A binder at this site had to cover a greasy patch, spread over a strand and a neighboring helix, while accommodating the aspartates and backbone polar groups around it. Burying nonpolar surface is generally favorable, but taking water from a charge without offering a partner is costly.

The target was a haloacid dehalogenase-like hydrolase from Brevibacterium: MDALMLINVTDSQSQVLSKAIVAGGIVVEAFTGDREPRSVTDEDFDTLVVHSDVPDVFDGVDDLAPGLESMGVDRVIFVGDSADEAIDQTATAAIVLGFDAVIVTESSEHVQQAVESGAQVSTDVWLRM

The starting binder was a nanobody (VHH): EVQLVESGGGLVQPGGSLRLSCAASGRTLSIHYMAWYRQAPGKGRELVAGIFVGSYTKYADSVKGRFTISRDNAKNTLYLQMNSLRPEDTAVYYCAAATGIYGGGSSWDESAFDYWGQGTLVTVSS

Predicted structure:
Amino acid sequence: MDALMLINVTDSQSQVLSKAIVAGGIVVEAFTGDREPRSVTDEDFDTLVVHSDVPDVFDGVDDLAPGLESMGVDRVIFVGDSADEAIDQTATAAIVLGFDAVIVTESSEHVQQAVESGAQVSTDVWLRM
Amino acid sequence: EVQLVESGGGLVQPGGSLRLSCAASGRTLSIHYMAWYRQAPGKGRELVAGIFVGSYTKYADSVKGRFTISRDNAKNTLYLQMNSLRPEDTAVYYCAAATGIYGGGSSWDESAFDYWGQGTLVTVSS
């Protein structure tokens, strides 16, 4: 089962979120540091909104990894600005924790630690159905 | 709006058992976190047990092995099975639920929970 993790994402990423909802996957919207989480609405029944004081979201929300594992998640798809250190650090942590990781970006320039740890880079990601 | 109603509290002897129930009603579809808290006289409220998305559970050290949290999604009901009760388990037990943002850091902080029941009293006494 796939999880989609949106890290510090604004409305420009709404198409990816819609695809995850249609595919029946879990969506995690993570906000790091001083960024404020968005408000939750009735339409967020498949979405978990989290805040992390640190760039590594799995470190900042220590129940998140075991929670996703308990749902049968084995791959995490990361969406956000690849120059955001949170993307590289969180994807690296996902690999260390035993998830497969895919980062949606055209360039691996800013996500080298994650790629060296085994994360994939792609611009065309399909959620499992 | 979510409403939570606890039941099942009462007087029990040390070593006895009780099962608490928490019926949830209203907009329950986006409840990702549910927990039991308790408050002893003159003390602050403390986490007893929590259940997070899927089947992940967490327990206070003082109740591990004695208490079991569970939920029935079809009935929108959270349970706490309390076994081997001790006098120090005497408290008002509260059901809590969160539909919003899971707070930062590593704890099941009270501030993460949007909805609270009125509580049910458990007294463990000889």

All structures and outcomes here were computed, and only experiments could confirm them. Numbering runs sequentially along each chain and follows no antibody scheme. Each step was compared with the baseline, the best design up to that point.

### Step 1: G100E

G100E ranked better and became the baseline. In the binder's CDR3, Gly100 had only grazed target Val49, whereas glutamate rested against it and hydrogen-bonded to target His51. Its methylenes and polar tip probably suited this mixed stretch of strand.

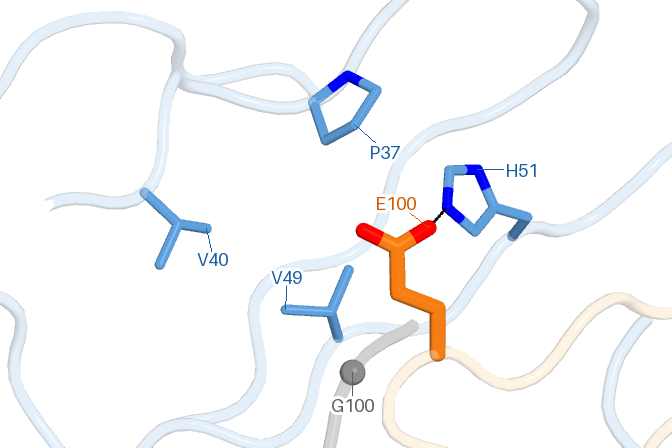
G100E near target Pro37, Val40, Val49 and His51, with the old side chain gray, the new one orange and target residues blue. These views use one predicted model apiece and draw its polar contacts as dashes; the description keeps to bonds found in a majority of the models.

### Step 2: S107I

S107I ranked about the same, so the baseline stayed. This CDR3 serine had skimmed target Asp62 and Asp63. Isoleucine packed against Asp63, but binder Tyr33 and Trp108 lost their hydrogen bonds to that aspartate, plausibly cancelling the benefit.

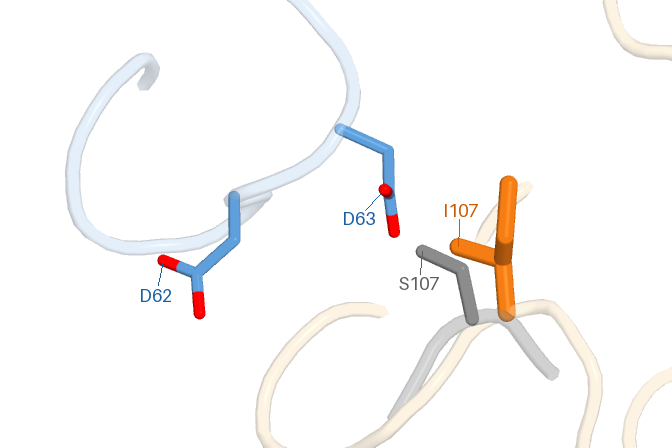
S107I beside target Asp62 and Asp63.

### Step 3: S55G

The calculation disfavored S55G. In CDR2, the backbone hydrogen bond to target Ser70 shifted from position 55 to Gly54. Binder Phe52 also lost its packing with target Asp63, and Tyr56 its hydrogen bond there, suggesting that a more flexible turn positioned these rings less well.

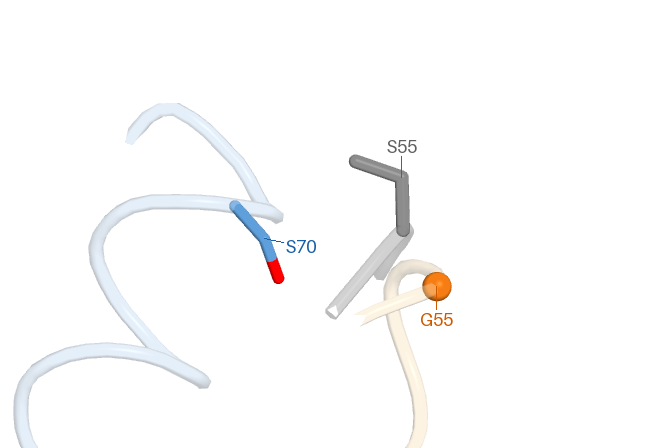
S55G next to target Ser70.

### Step 4: V53G+S107I

V53G+S107I gave a better predicted binder, and both changes were carried forward. Val53 in CDR2 had contacted target Leu48, Gly67, Ser70 and Met71, while glycine hardly reached the surface. Binder Ile31, however, gained packing with target Asp46, Thr47 and Leu48. Ile107 again met target Asp63 as the same hydrogen bonds disappeared, and binder Glu100 lost its bond to His51.

Since S107I alone had been neutral, the gain pointed to V53G, by itself or in combination. Removing the branched side chain may have let CDR1 settle closer.

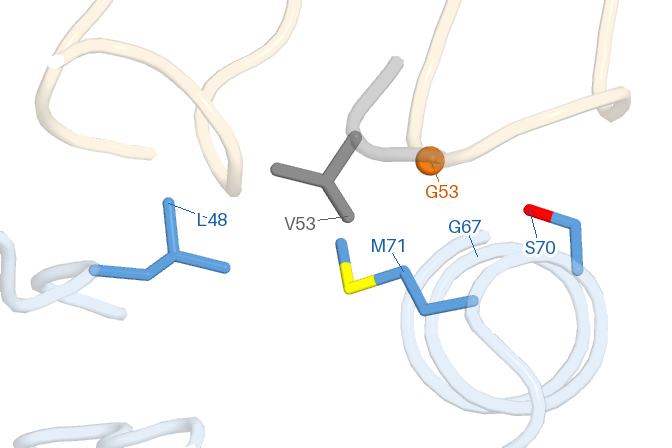
V53G with target Leu48, Gly67, Ser70 and Met71.

### Step 5: I31V+F52W

I31V+F52W ranked far worse, and no reliable binding arrangement was predicted. Ile31 in CDR1 and Phe52 in CDR2 had both covered target Leu48 and Met71. Shrinking one while enlarging the other may have spoiled a close fit, though neither could be blamed individually.

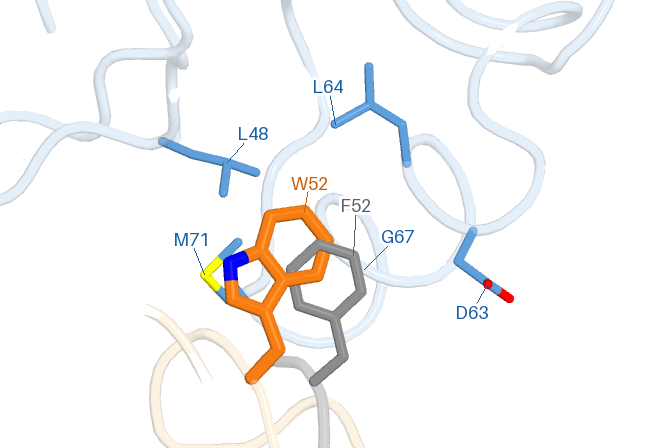
F52W among target Leu48, Asp63, Leu64, Gly67 and Met71.

### Step 6: S55L+Y56H

The CDR2 pair S55L+Y56H was strongly disfavored by the calculation. Local contacts explained little: like tyrosine, His56 hydrogen-bonded to target Asp63 and lay against Pro66, and Leu55 gained a backbone bond to Ser70. The cost may have arisen nearby, where binder His32 left target Leu48 and Phe52 lost its backbone bond to Ser70.

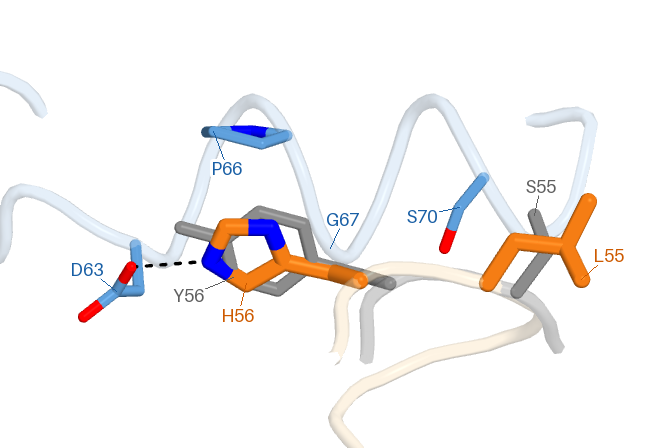
S55L+Y56H along target Asp63, Pro66, Gly67 and Ser70.

### Step 7: I31L+Y56F

I31L+Y56F made a much poorer predicted binder. Leucine, branching differently from isoleucine, kept most of position 31's contacts but missed target Leu48, as did binder His32. Phe56 still lay against target Asp63 and Pro66 but had no hydroxyl to offer the carboxylate. Either loss could have mattered.

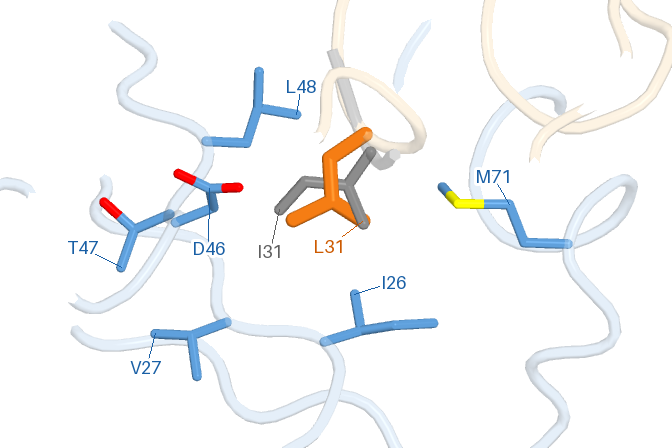
I31L amid target Ile26, Val27, Asp46, Thr47, Leu48 and Met71.

### Step 8: Y56D+Y102F

With Y56D+Y102F, the design ranked far worse. Asp56 put a negative charge beside target Asp63, where tyrosine had supplied packing and a hydrogen bond. In CDR3, Phe102 retained contact with target His51 and added Pro37. Position 56 was thus the likelier problem, although the changes were not separated.

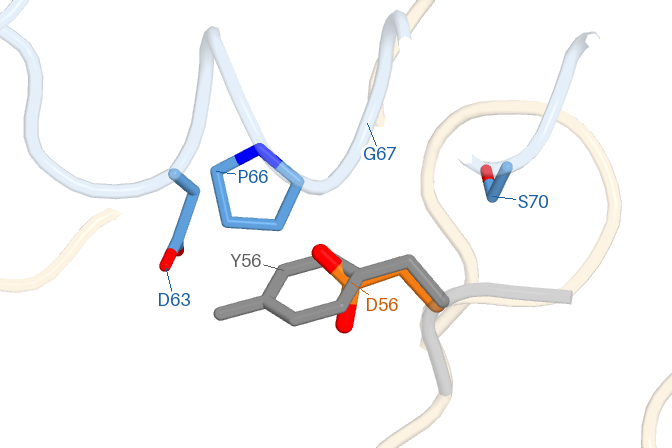
Y56D facing target Asp63, Pro66, Gly67 and Ser70.

### Step 9: R27Y+G53A

R27Y+G53A ranked worse. Arg27 in CDR1 had hydrogen-bonded to the target backbone at Glu43 and Thr47; tyrosine instead leaned on Glu43 and Asp44. Ala53 packed against target Gly67 and Met71, while binder Ile31 lost Asp46 and Thr47. As with valine, a side chain at 53 may have held CDR1 away, but R27Y could also have done so.

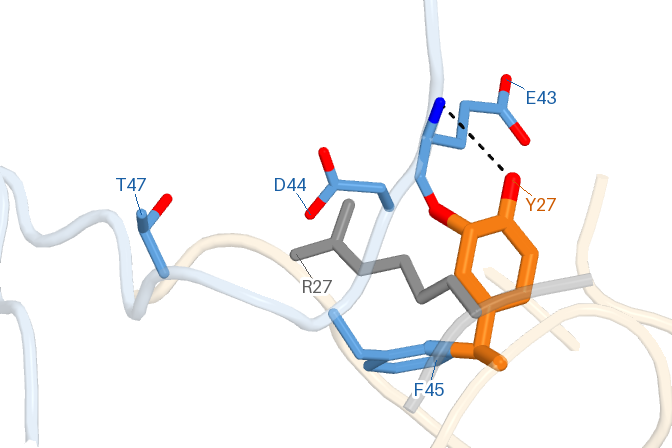
R27Y near target Glu43, Asp44, Phe45 and Thr47.

### Step 10: T28N+S30R

The calculation favored T28N+S30R, and this CDR1 pair joined the baseline. Asn28 made a backbone hydrogen bond to target Asp46, which threonine had only brushed. Arg30 gave up serine's bond to Asp46 and reached the target backbone at Gly24 and Gly25. Binder Arg27 now formed a salt bridge with Asp46, and Glu100 regained its bond to His51. The loop appeared better matched to the acidic rim.

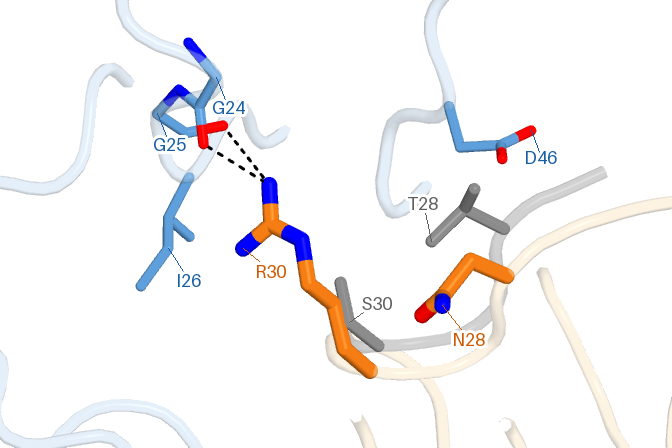
T28N+S30R with target Gly24, Gly25, Ile26 and Asp46.

### Step 11: R27K+Y102K

R27K+Y102K was a far poorer predicted binder. Despite keeping the charge, Lys27 lost the salt bridge to target Asp46 and found no lasting partner. Lys102 scarcely met target His51, against which tyrosine had packed. Flexible lysines may have substituted poorly for a flat guanidinium group and a ring, but their separate costs were unknown.

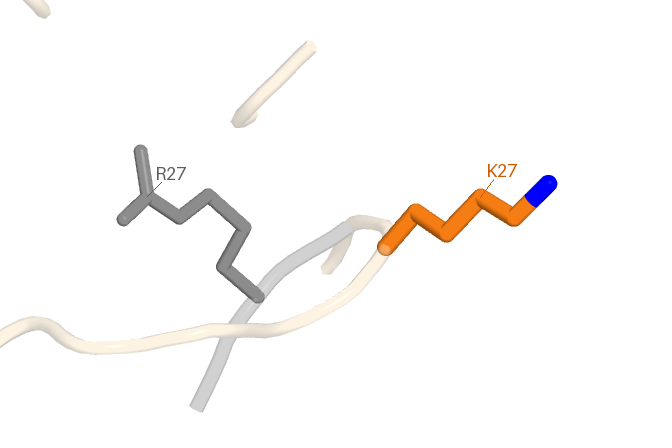
R27K, with the old binder laid onto the new pose and no target residue near enough to draw.

### Step 12: Y102L+G104H

Y102L+G104H ranked far worse, yielding no trustworthy model of the complex. These CDR3 changes removed the ring beside target His51 and added bulk where glycine had sat near target Gly60. No new contacts were available to explain the result.

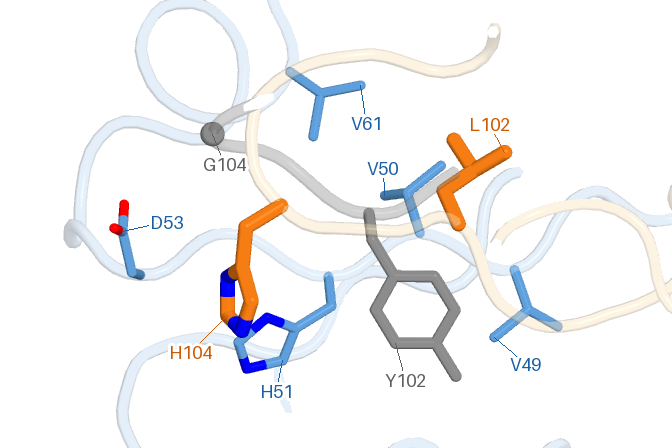
Y102L+G104H around target Val49, Val50, His51, Asp53 and Val61.

### Step 13: I31L+F52L

The calculation strongly disfavored I31L+F52L. Both positions lost target Leu48, and Leu52 also lost Met71. Binder His32 came off Leu48 too, and the backbone bond between binder Thr99 and target Val49 disappeared. Both replacements were hydrophobic, so the patch seemed to require a particular shape as well.

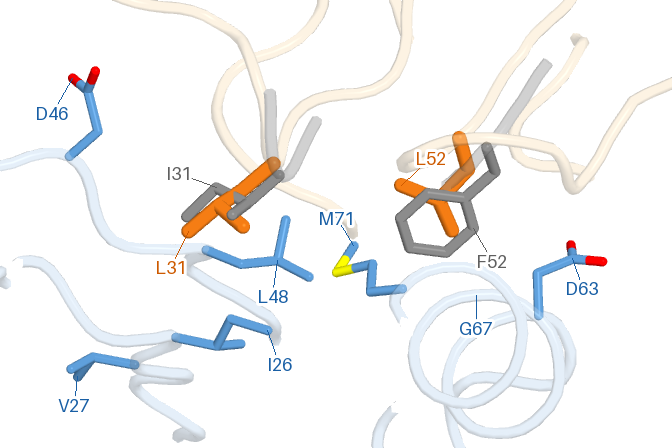
I31L+F52L with target residues including Ile26, Leu48, Gly67 and Met71.

### Step 14: G104H

G104H alone ranked worse. Histidine gained a hydrogen bond to target Asp53, where glycine had made only glancing contact with Gly60, so the contacts did not explain the drop. Perhaps CDR3 needed glycine's backbone freedom here.

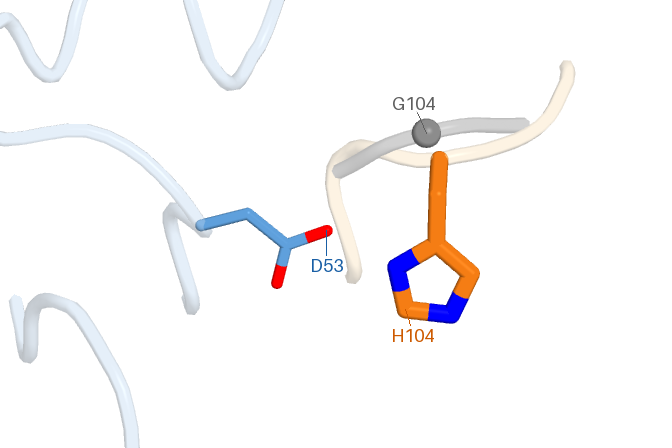
G104H beside target Asp53.

### Step 15: F52V+I101Y

F52V+I101Y produced a much poorer predicted binder that could not be placed with confidence. Valine removed the ring covering target Leu48, Gly67 and Met71. Ile101 in CDR3 had nestled against target Leu48, Val50 and Val61 while pairing its backbone with Val49 and His51. Tyrosine may have been too large there, though either change could have been responsible.

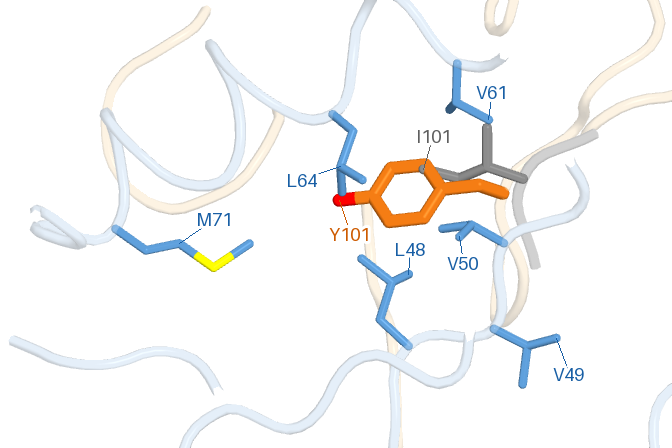
I101Y, laid onto the earlier design's pose, among target Leu48, Val49, Val50, Val61, Leu64 and Met71.

### Step 16: F52A+G104H

F52A+G104H ranked far worse, and the binder adopted a different pose. Ala52 kept only a faint touch on target Leu48, and His104 barely reached Gly60. Because G104H alone had cost less, losing the Phe52 ring probably added to the damage.

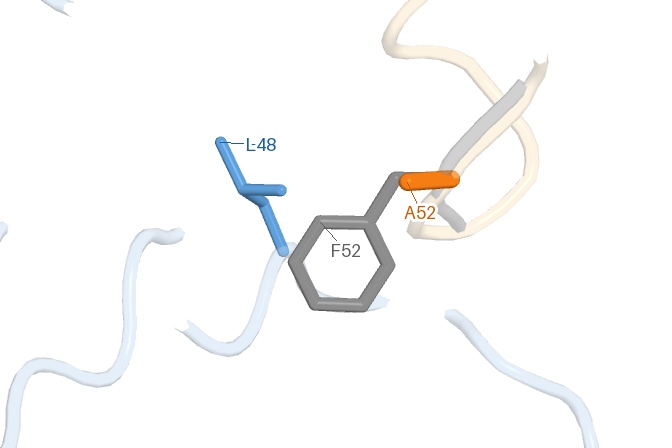
F52A near target Leu48, with the old binder laid onto the new pose.

### Step 17: N28T

The reversion N28T was heavily disfavored by the calculation. Thr28 lost the backbone bond to target Asp46, binder Arg27 lost its salt bridge there, and Ile31 slipped off target Thr47. This isolated the value of Asn28 with Arg30 present. Since its bond came from the backbone, asparagine probably helped by shaping the loop.

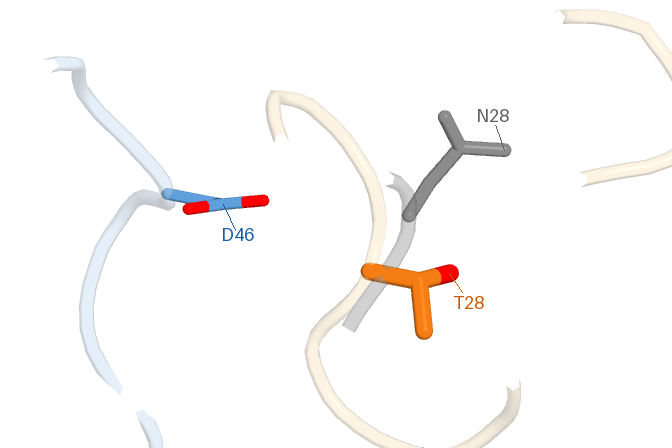
N28T next to target Asp46.

### The resulting design and what the predictions favor

The best design came from step 10. It carried T28N+S30R+V53G+G100E+S107I, ranked far better than the start and had a confidently predicted interface.

Its sequence was: EVQLVESGGGLVQPGGSLRLSCAASGRNLRIHYMAWYRQAPGKGRELVAGIFGGSYTKYADSVKGRFTISRDNAKNTLYLQMNSLRPEDTAVYYCAAATEIYGGGSIWDESAFDYWGQGTLVTVSS

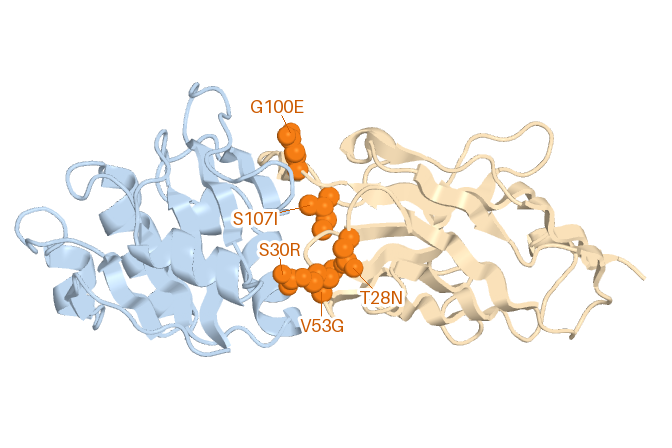
The whole final complex, with the target pale blue, the binder pale orange and side chains differing from the start as orange spheres.

The predictions favor a closely fitted hydrophobic center: branched Ile31 and aromatic Phe52 over target Leu48 and Met71, with Ile101 against Leu48, Val50 and Val61. Alongside it, the binder backbone at 99, 101 and 103 pairs with the target strand at Val49 and His51, supported by Glu100 and a ring at 102.

At the rim, they favor hydrogen-bond donors for the target's aspartates: Tyr56 for Asp63, and Arg27, apparently positioned by Asn28, for Asp46. Small residues are preferred in the binder's loops, namely Gly53, Ser55 and Gly104. Arg30 and Ile107 make contacts, but neither was shown to help alone.

The calculations argue against an acid facing target Asp63, against reshaping the central hydrophobic residues even conservatively, and against adding a local contact at the expense of its neighbors.